The starting design was an antibody Fv set against a bacterial DUF6429 domain-containing protein. All structures and binding outcomes described here were computed, not measured.

Target sequence: MPIDAAVLALLRLTLHDGRRAWKGFDWDIMDRLHRKGWITDPVGKAKSFAFTDEGLERSEQLLQQLFGKGDEPET

Starting design: VH: QVQLVQSGAEVKKPGSSVKVSCKASGGTFKVYFMHWVRQAPGQGLEWMGGIVPLVGLTDYNQRFKGRVTITADESTSTAYMELSSLRSEDTAVYYCARLELYVGSGTLRVYWGQGTLVTVSS VL: DIVMTQTPLSLSVTPGQPASISCRSSQSVPDNPYLNSLHWYLQKPGQSPQLLIYFISNRASGVPDRFSGSGSGTDFTLKISRVEAEDVGVYYCMQQILLLQTFGQGTKLEIK

In silico complex, binder last:
């Protein structure tokens, strides 16, 4: 699993207001996600960024791949 | 069911380094988080850093930047925390914690190791 | 960076009476995020911490329903409807932002 794909999935777990998510990973990773066309420019004072349409679709798919159908708590 | 067992207590001199291990048994999650939290005598909990073992992604408390290195070995289900340039203020109990997030049910489970006392004295 | 402020730092409660612990964050917590949220831990004397409340208001497995969490934005509260002797220990709120964790100072609860 490429680290950029894992980070995109983790950022999806912070999704709010339709397409926004919170900054919090190394600048070089965030910059690569932006250059790949998955997130808006992370440069600025805002604590959050937006997913692009491609980023929303890809992050959802990666989230399902990493966390979908995993072990559930035993009851 | 998940158990975290940490390496034993250590006594260290100022200026040296310590590496504490945290071995998990029973965990089946592909993606999980390992964190290190310390507690000086009579003090509260202080987060040191964390790692996503699947891809080696780390983040650290800026207070410790440059002195803490967190690693993980998936083949042995073991995480490590190394603290360098030890000072007397680093005397503390060091805990590992494992976070498993169940996205479908919205459940979080957190497991803690037993703690490792590191004493720094001359 | 983020500061978590707990009040009170110490509290002594008669058994059977309610208790309330406040936690204020310098940075707002969105509703219902998995990695941007607030949790409560209990550390009983001589033990490792244990998860008590996660995602603001969900009780961890095995936690009695006399414990409840609430709040939004920057202000959060842990309530114990009827304190019992087994509830003694230090209570910590903790805000999580992705991997970053920030603990409050802790609130020591004692029985009087």
């Amino acid at each position: 699993m490429p680290i950029d794909a894992a980070v995109l999935a983790l950022l999806r777990l912070t999704l709010h207001d339709g397409r926004r998510a919170w900054k919090g990973f190394d600048w070089d990773i965030m910059d690569r996600l932006h250059r790949k066309g998955w997130i808006t420019d992370p440069v600025g004072k805002a604590k959050s960024f937006a997913f692009t349409d491609e980023g929303l679709e890809r992050s959802e798919q990666l989230l399902q791949q990493l966390f979908g159908k995993g072990d559930e708590p035993e009851t | 069911q998940v158990q975290l067992v940490q390496s034993g207590a250590e006594v260290k001199k100022p200026g040296s380094s310590v590496k504490v291990s945290c071995k998990a048994s029973g965990g089946t999650f592909k993606v999980y988080f390992m964190h290190w939290v310390r507690q000086a005598p009579g003090q509260g909990l202080e987060w040191m850093g964390g790692i996503v073992p699947l891809v080696g992604l780390t983040d650290y408390n800026q207070r410790f930047k440059g002195r803490v290195t967190i690693t993980a070995d998936e083949s042995t289900s073991t995480a490590y925390m190394e603290l360098s340039s030890l000072r007397s203020e680093d005397t503390a109990v060091y805990y590992c914690a494992r976070l498993e997030l169940y996205v479908g049910s919205g459940t979080l489970r957190v497991y803690w190791g037993q703690g490792t006392l590191v004493t720094v004295s001359s | 960076d983020i500061v978590m402020t707990q009040t009170p730092l110490s509290l002594s409660v008669t058994p059977g009476q309610p208790a309330s612990i406040s936690c204020r964050s310098s940075q707002s917590v969105p509703d219902n995020p998995y990695l941007n949220s607030l949790h409560w831990y209990l550390q009983k004397p001589g033990q490792s911490p244990q998860l008590l409340i996660y995602f603001i208001s969900n009780r961890a497995s095995g936690v009695p329903d006399r414990f409840s969490g609430s709040g939004s934005g920057t202000d959060f509260t842990l309530k114990i409807s009827r304190v019992e002797a087994e509830d003694v220990g230090v209570y910590y709120c903790m805000q999580q932002i992705l991997l970053l964790q920030t603990f409050g100072q802790g609130t020591k609860l004692e029985i009087k």

Binder residues carry HC or LC for the heavy or light chain, and residues without a prefix belong to the target. Numbering is sequential along each chain.

The Fv sat on a largely hydrophobic, helical surface. LC L98 lay against L11, T14, G24 and F25, LC L35 against L10 and L13, LC Y34 against L13, and LC P30 against W22. HC F33 and HC L101 also met L10 and L13, respectively, while HC V55 covered M1 and A6 and HC L57 covered V7 and F25. Toward the target's C terminus, HC V31 and HC V103 shared F67, and HC F29, HC Y102 and HC S105 reached the acidic tail at D71, E72 and P73.

## Variant 1: HC Y102->H

Introducing HC Y102->H gave no real shift in predicted binding. The CDR-H3 tyrosine had rested on E72 and P73, whereas histidine kept only P73, and HC V55 lost M1. A smaller ring against the proline seemed sufficient. The starting design remained the current lead.

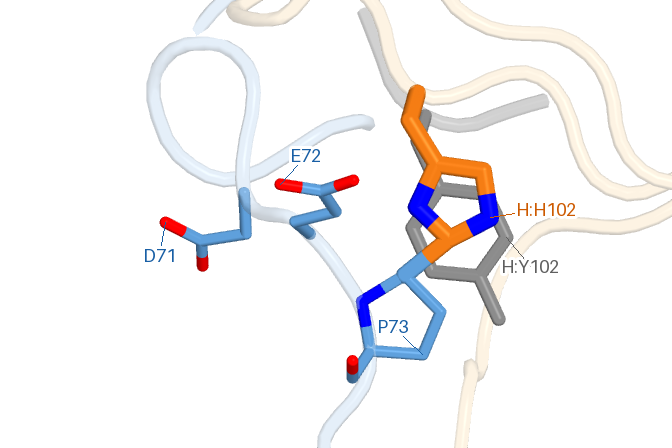
HC Y102->H beside D71, E72 and P73, with the old side chain in gray, the new one in orange and target residues in blue. In every panel, a dashed line is a polar contact in that particular model; only those that persist from model to model count as bonds in the text.

## Variant 2: HC T28->I

Next to the current lead, the HC T28->I variant was predicted to bind about equally well. Threonine had no stable partner at this CDR-H1 position, and isoleucine reached P73. Hydrogen bonds also appeared from LC Q27 to K47 and between the LC L35 and L13 backbones. The extra contacts brought no evident benefit, and the mutation was left behind.

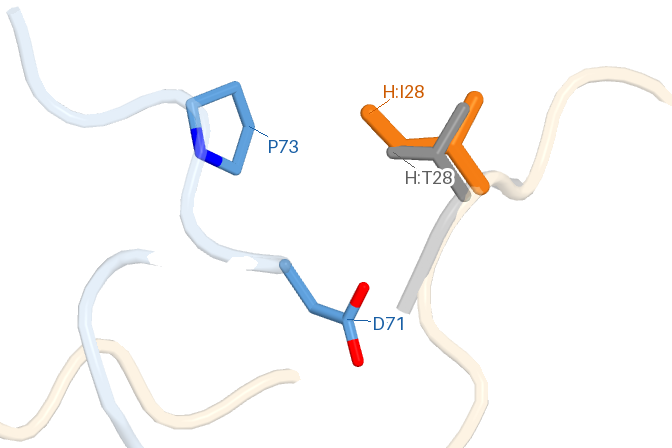
HC T28->I with D71 and P73.

## Variant 3: HC V52->S

Modelled binding after HC V52->S was worse than that of the current lead. Both side chains only grazed L10 from CDR-H2, but HC F33 lost L10, HC V31 lost L66 and HC V55 lost M1, against a few gains elsewhere. Valine may have braced its hydrophobic neighbors in a way that small, polar serine could not, and it was retained.

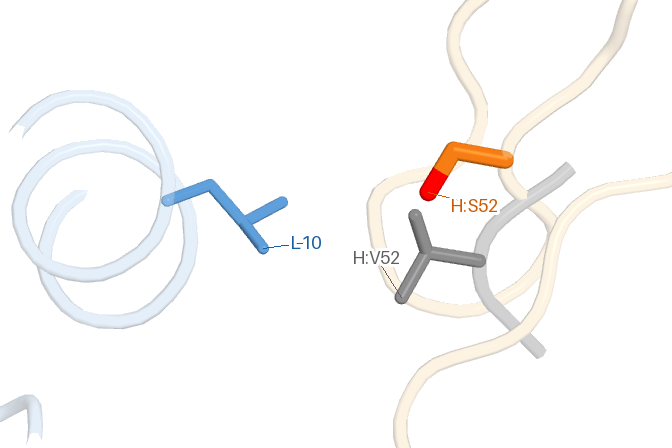
HC V52->S beside L10.

## Variant 4: HC V55->A/HC Y102->V

Predicted binding after HC V55->A/HC Y102->V was far weaker. The original residues had covered M1 and A6 from CDR-H2 and E72 and P73 from CDR-H3, but the variant could not be placed reliably. Trimming both patches may have removed too much buried surface, although neither mutation could be blamed alone. Both were dropped.

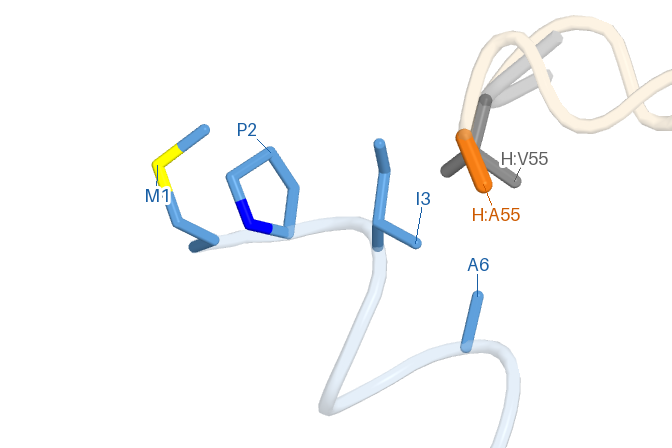
HC V55->A with M1, P2, I3 and A6.

## Variant 5: LC P30->N

Computed affinity after LC P30->N was greatly reduced. Proline had lain against the W22 indole, and with asparagine no dependable binding mode emerged. The mutation probably cost both a nonpolar ring contact and a restraint on the shape of CDR-L1. Proline stayed.

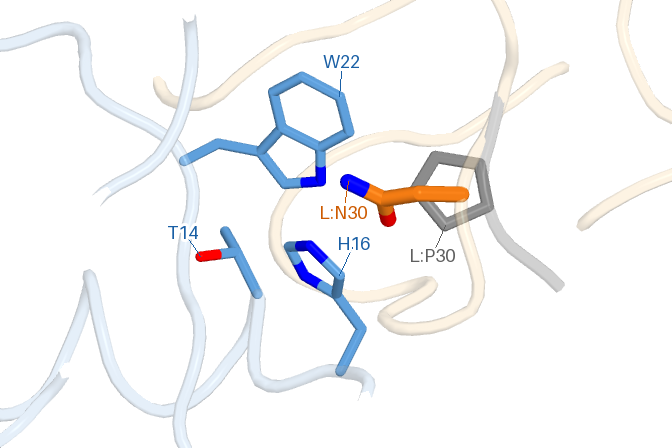
LC P30->N near T14, H16 and W22, with the variant laid onto the earlier design's pose.

## Variant 6: HC Y102->N/LC L35->T

Introducing HC Y102->N/LC L35->T brought a decline in predicted binding. Asparagine exchanged the tyrosine's packing against E72 and P73 for a hydrogen bond to E72. In CDR-L1, threonine kept L13 and met T14 but gave up L10. Either move toward a smaller, more polar side chain could have been responsible, and neither was kept.

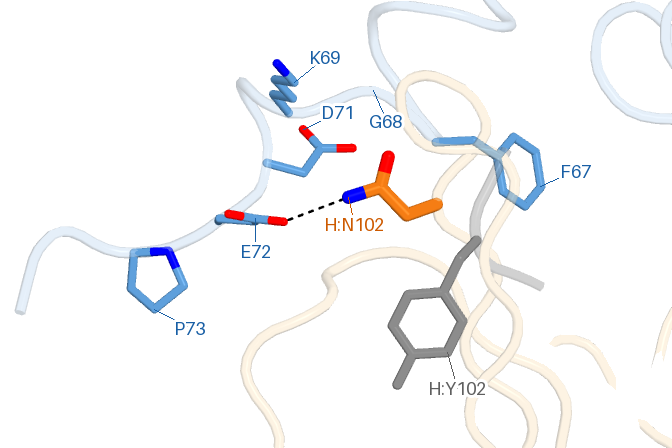
HC Y102->N with F67, G68, K69, D71, E72 and P73.

## Variant 7: LC L98->S

Compared with the current lead, the LC L98->S variant was expected to bind worse. The CDR-L3 leucine had bridged L11, T14, G24 and F25, and the serine variant's position on the target was uncertain. Serine was presumably too short and polar to fill this hydrophobic site, and it was discarded.

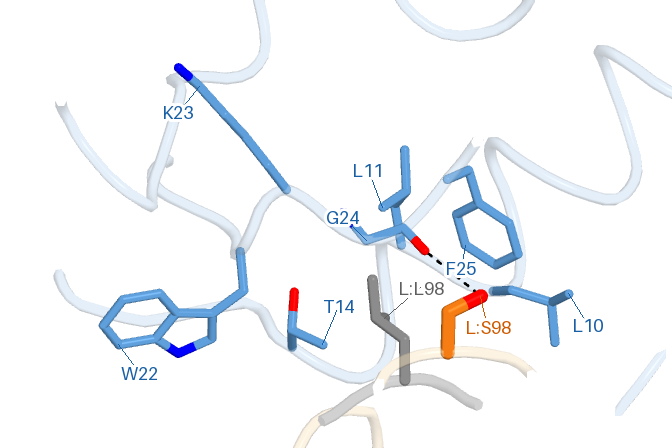
LC L98->S among target residues including L11, T14, G24 and F25.

## Variant 8: HC V31->L

Modelled binding after HC V31->L was on par with that of the current lead. In CDR-H1, valine had touched L66 and F67, while leucine held only F67. Elsewhere, HC R109 gained a hydrogen bond to the E74 backbone. Either aliphatic residue apparently suited the phenyl ring, and valine stayed.

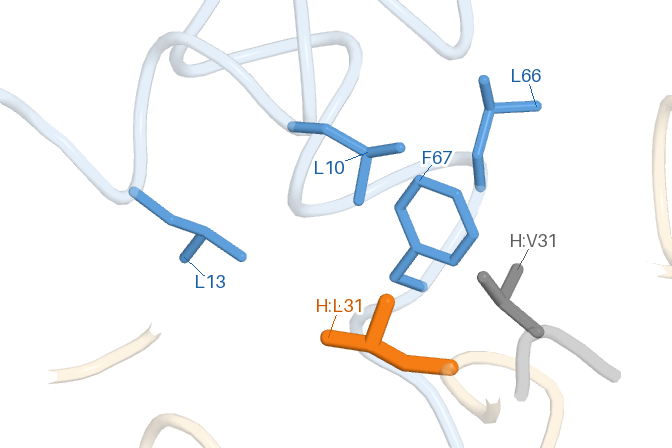
HC V31->L with L10, L13, L66 and F67.

## Variant 9: LC N36->L

Predicted binding after LC N36->L was stronger. Asparagine had only brushed W22, and leucine made no persistent contact, so the effect looked indirect. Neighboring LC L35 gained T14 and W22, and LC Q27 formed a hydrogen bond to K47, suggesting that CDR-L1 had settled differently. This variant became the current lead.

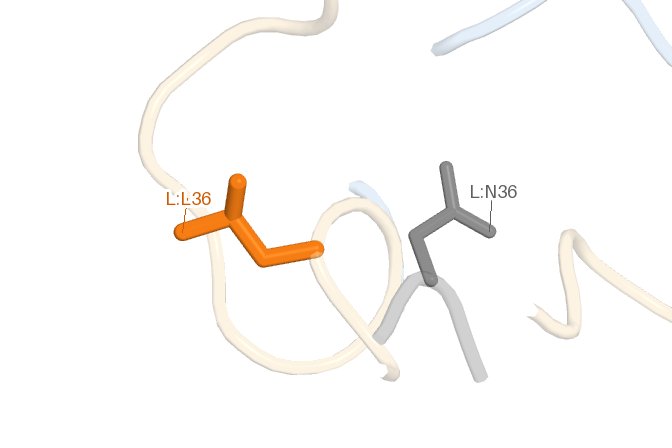
LC N36->L, with the old binder laid onto the new pose and no target residue close enough to draw.

## Variant 10: HC L101->W/LC Y34->R

Computed affinity after HC L101->W/LC Y34->R was reduced. In CDR-H3, tryptophan leaned on L13, which leucine had only skimmed in the current lead. The CDR-L1 arginine kept the tyrosine's L13 contact and added L63 and a salt bridge to E60, but it also came close to R12. Charge repulsion or the indole's bulk may have outweighed the gains, and the pair was dropped.

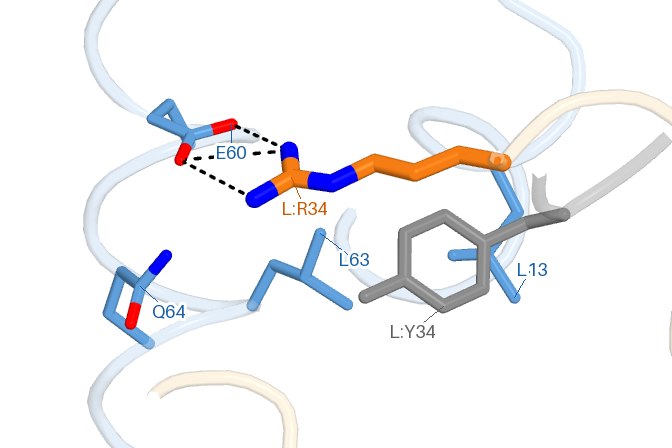
LC Y34->R with L13, E60, L63 and Q64, the old binder laid onto the new pose.

## Variant 11: HC F29->L/LC L35->V

Introducing HC F29->L/LC L35->V lowered predicted binding. In CDR-H1, leucine lost the phenylalanine's contact with D71. Valine touched L13 and T14 where LC L35 had touched T14 and W22, and the LC Q27 hydrogen bond to K47 disappeared. Shorter reach at either position was a plausible cause. Neither mutation went forward.

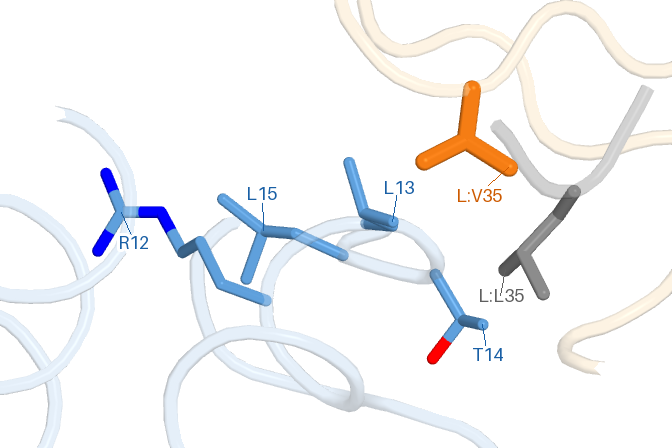
LC L35->V with R12, L13, T14 and L15, the old binder laid onto the new pose.

## Variant 12: LC L98->I

Next to the current lead, the LC L98->I variant was predicted to bind worse. Isoleucine preserved the contacts with L10, L11, T14 and F25 but missed G24. LC L35 also lost W22, and LC Q27 lost its hydrogen bond. Taken with the serine result, this suggested that the site needed leucine's shape as well as its hydrophobicity, and leucine stayed.

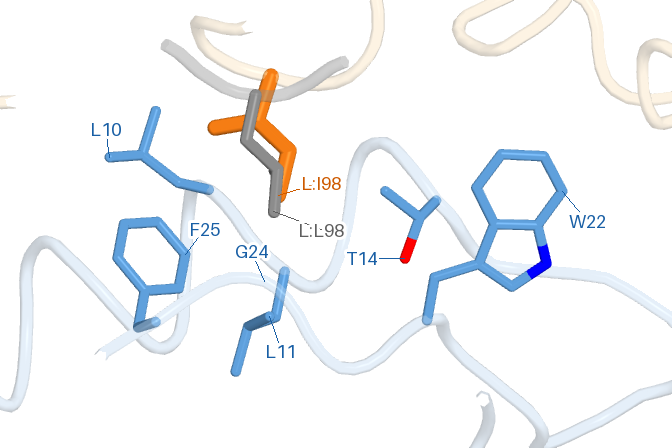
LC L98->I among L10, L11, T14, W22, G24 and F25.

## Variant 13: HC V31->L

Modelled binding after HC V31->L, now alongside LC L36, roughly matched that of the current lead. Leucine again kept F67 and gave up L66, and this time HC L54 picked up M1. The F67 contact seemed to be enough in both backgrounds, and the current lead stood.

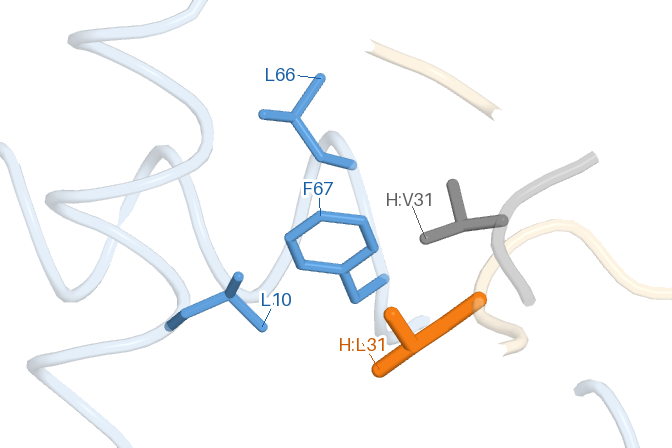
HC V31->L with L10, L66 and F67.

## Variant 14: HC F29->R

Predicted binding after HC F29->R was about the same. Arginine kept the phenylalanine's contact with D71, added a salt bridge to it and reached F67. However, the light chain lost contacts with H16, W22 and G24, which may have offset the charge pairing. The variant was not adopted.

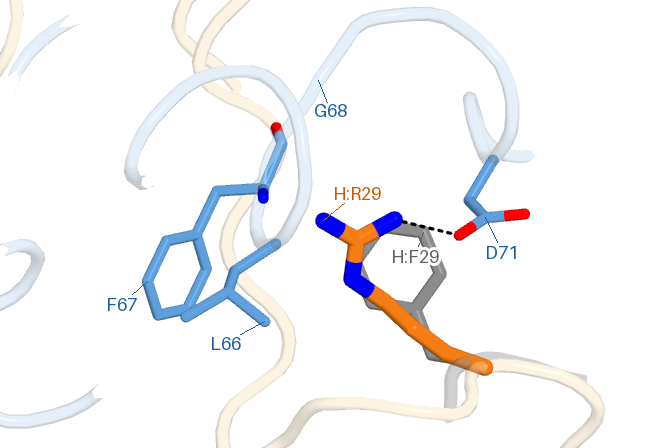
HC F29->R with L66, F67, G68 and D71.

## Variant 15: HC Y102->T/LC Q27->E

Computed affinity fell after HC Y102->T/LC Q27->E. Tyrosine had spanned D71, E72 and P73, whereas threonine merely grazed F67 and G68, and HC F29 lost D71 too. In CDR-L1, glutamate replaced the glutamine's hydrogen bond and packing at K47 with a salt bridge. The looser hold on the tail was a likely cause, though the two mutations were not separated. Both were dropped.

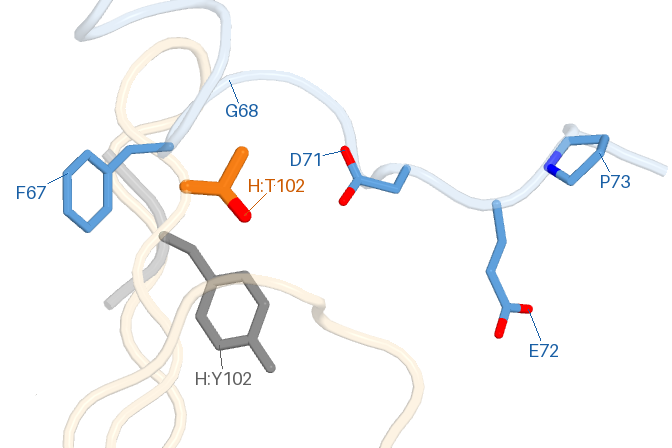
HC Y102->T with F67, G68, D71, E72 and P73.

## Variant 16: HC S105->Y

Introducing HC S105->Y gave a decline in predicted binding. The CDR-H3 serine had hydrogen-bonded to E72, while tyrosine only lay against it. HC F29 lost D71, and LC Q27 lost its bond to K47. A compact hydrogen-bond donor seemed a better partner for the glutamate, and serine stayed.

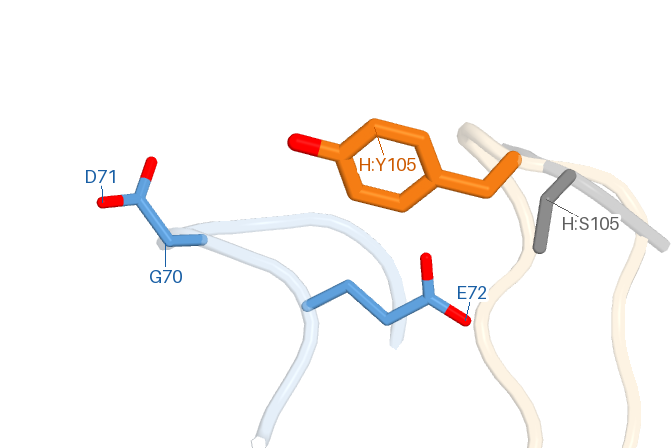
HC S105->Y beside G70, D71 and E72.

## Variant 17: LC P33->N

Compared with the current lead, the LC P33->N variant was expected to bind better. Proline had made no lasting contact, whereas asparagine nestled against L13 and T14 and hydrogen-bonded to the L15 backbone. LC L35 traded T14 and W22 for packing and a main-chain hydrogen bond at L13, and LC L36 reached T14. An amide can donate hydrogen bonds where proline cannot, which probably helped CDR-L1 engage the exposed backbone at this helix end. This variant became the current lead.

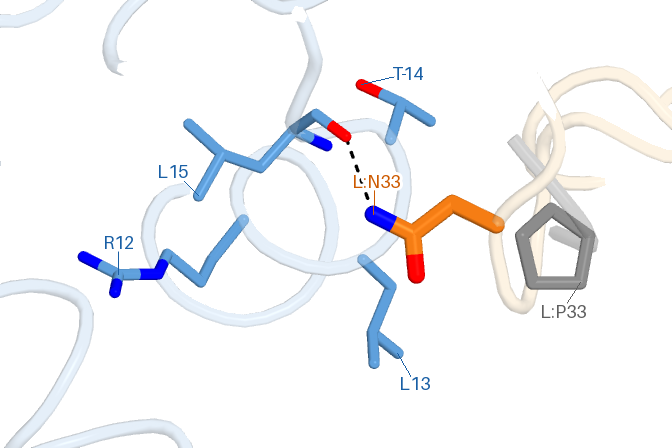
LC P33->N with R12, L13, T14 and L15.

## Variant 18: HC F29->R/HC G104->I

Modelled binding after HC F29->R/HC G104->I was better than that of the current lead, where neither original residue had a stable partner. Arginine lay against D71 and hydrogen-bonded to its backbone. The CDR-H3 isoleucine covered G68, K69 and E72, and both its backbone and that of HC V103 bonded to E72. HC V55 and HC L57 also gained I3. Arginine alone had been neutral in an earlier background, which hinted at a role for isoleucine, but isoleucine was never tried alone. Both were kept.

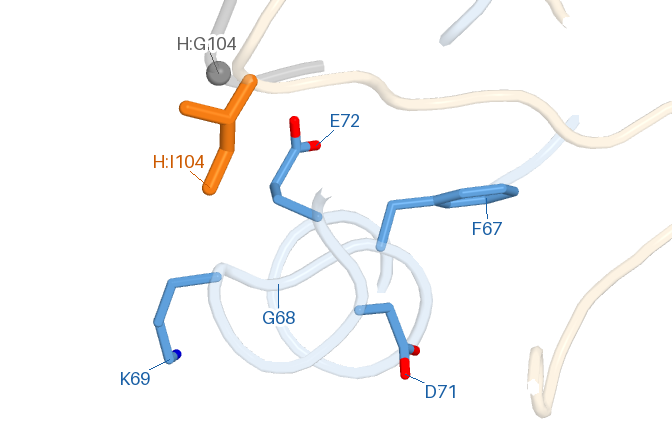
HC G104->I with F67, G68, K69, D71 and E72.

## The final design and what the target favored

The best design combined LC N36->L, LC P33->N and HC F29->R/HC G104->I. It was predicted to bind far better than the start, with a confidently modelled interface.

Final design: VH: QVQLVQSGAEVKKPGSSVKVSCKASGGTRKVYFMHWVRQAPGQGLEWMGGIVPLVGLTDYNQRFKGRVTITADESTSTAYMELSSLRSEDTAVYYCARLELYVISGTLRVYWGQGTLVTVSS VL: DIVMTQTPLSLSVTPGQPASISCRSSQSVPDNNYLLSLHWYLQKPGQSPQLLIYFISNRASGVPDRFSGSGSGTDFTLKISRVEAEDVGVYYCMQQILLLQTFGQGTKLEIK

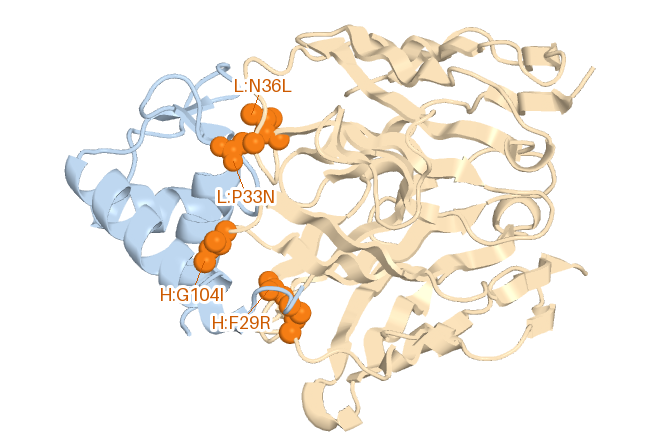
The whole final complex, with the target in pale blue, the binder in pale orange and side chains that differ from the start as orange spheres.

The predictions favored close hydrophobic cover over L10, L11, L13, W22 and F25. The clearest preferences were for leucine at LC 98, proline at LC 30 and a supporting valine at HC 52, with less direct evidence for leucine at LC 35. Around the helix end from L13 to L15, they favored a hydrogen-bonding asparagine at LC 33, with leucine nearby at LC 36. Against F67, either valine or leucine served at HC 31.

Along the acidic tail, the predictions favored packing combined with hydrogen bonds: serine at HC 105, arginine at HC 29 together with isoleucine at HC 104, and probably a ring at HC 102, although its nonaromatic replacements were only tried in pairs. They argued against small polar residues at the hydrophobic positions, altered branching at LC 98 and a bulky ring at HC 105. They also gave little reason to chase salt bridges, since no variant that added one improved predicted binding.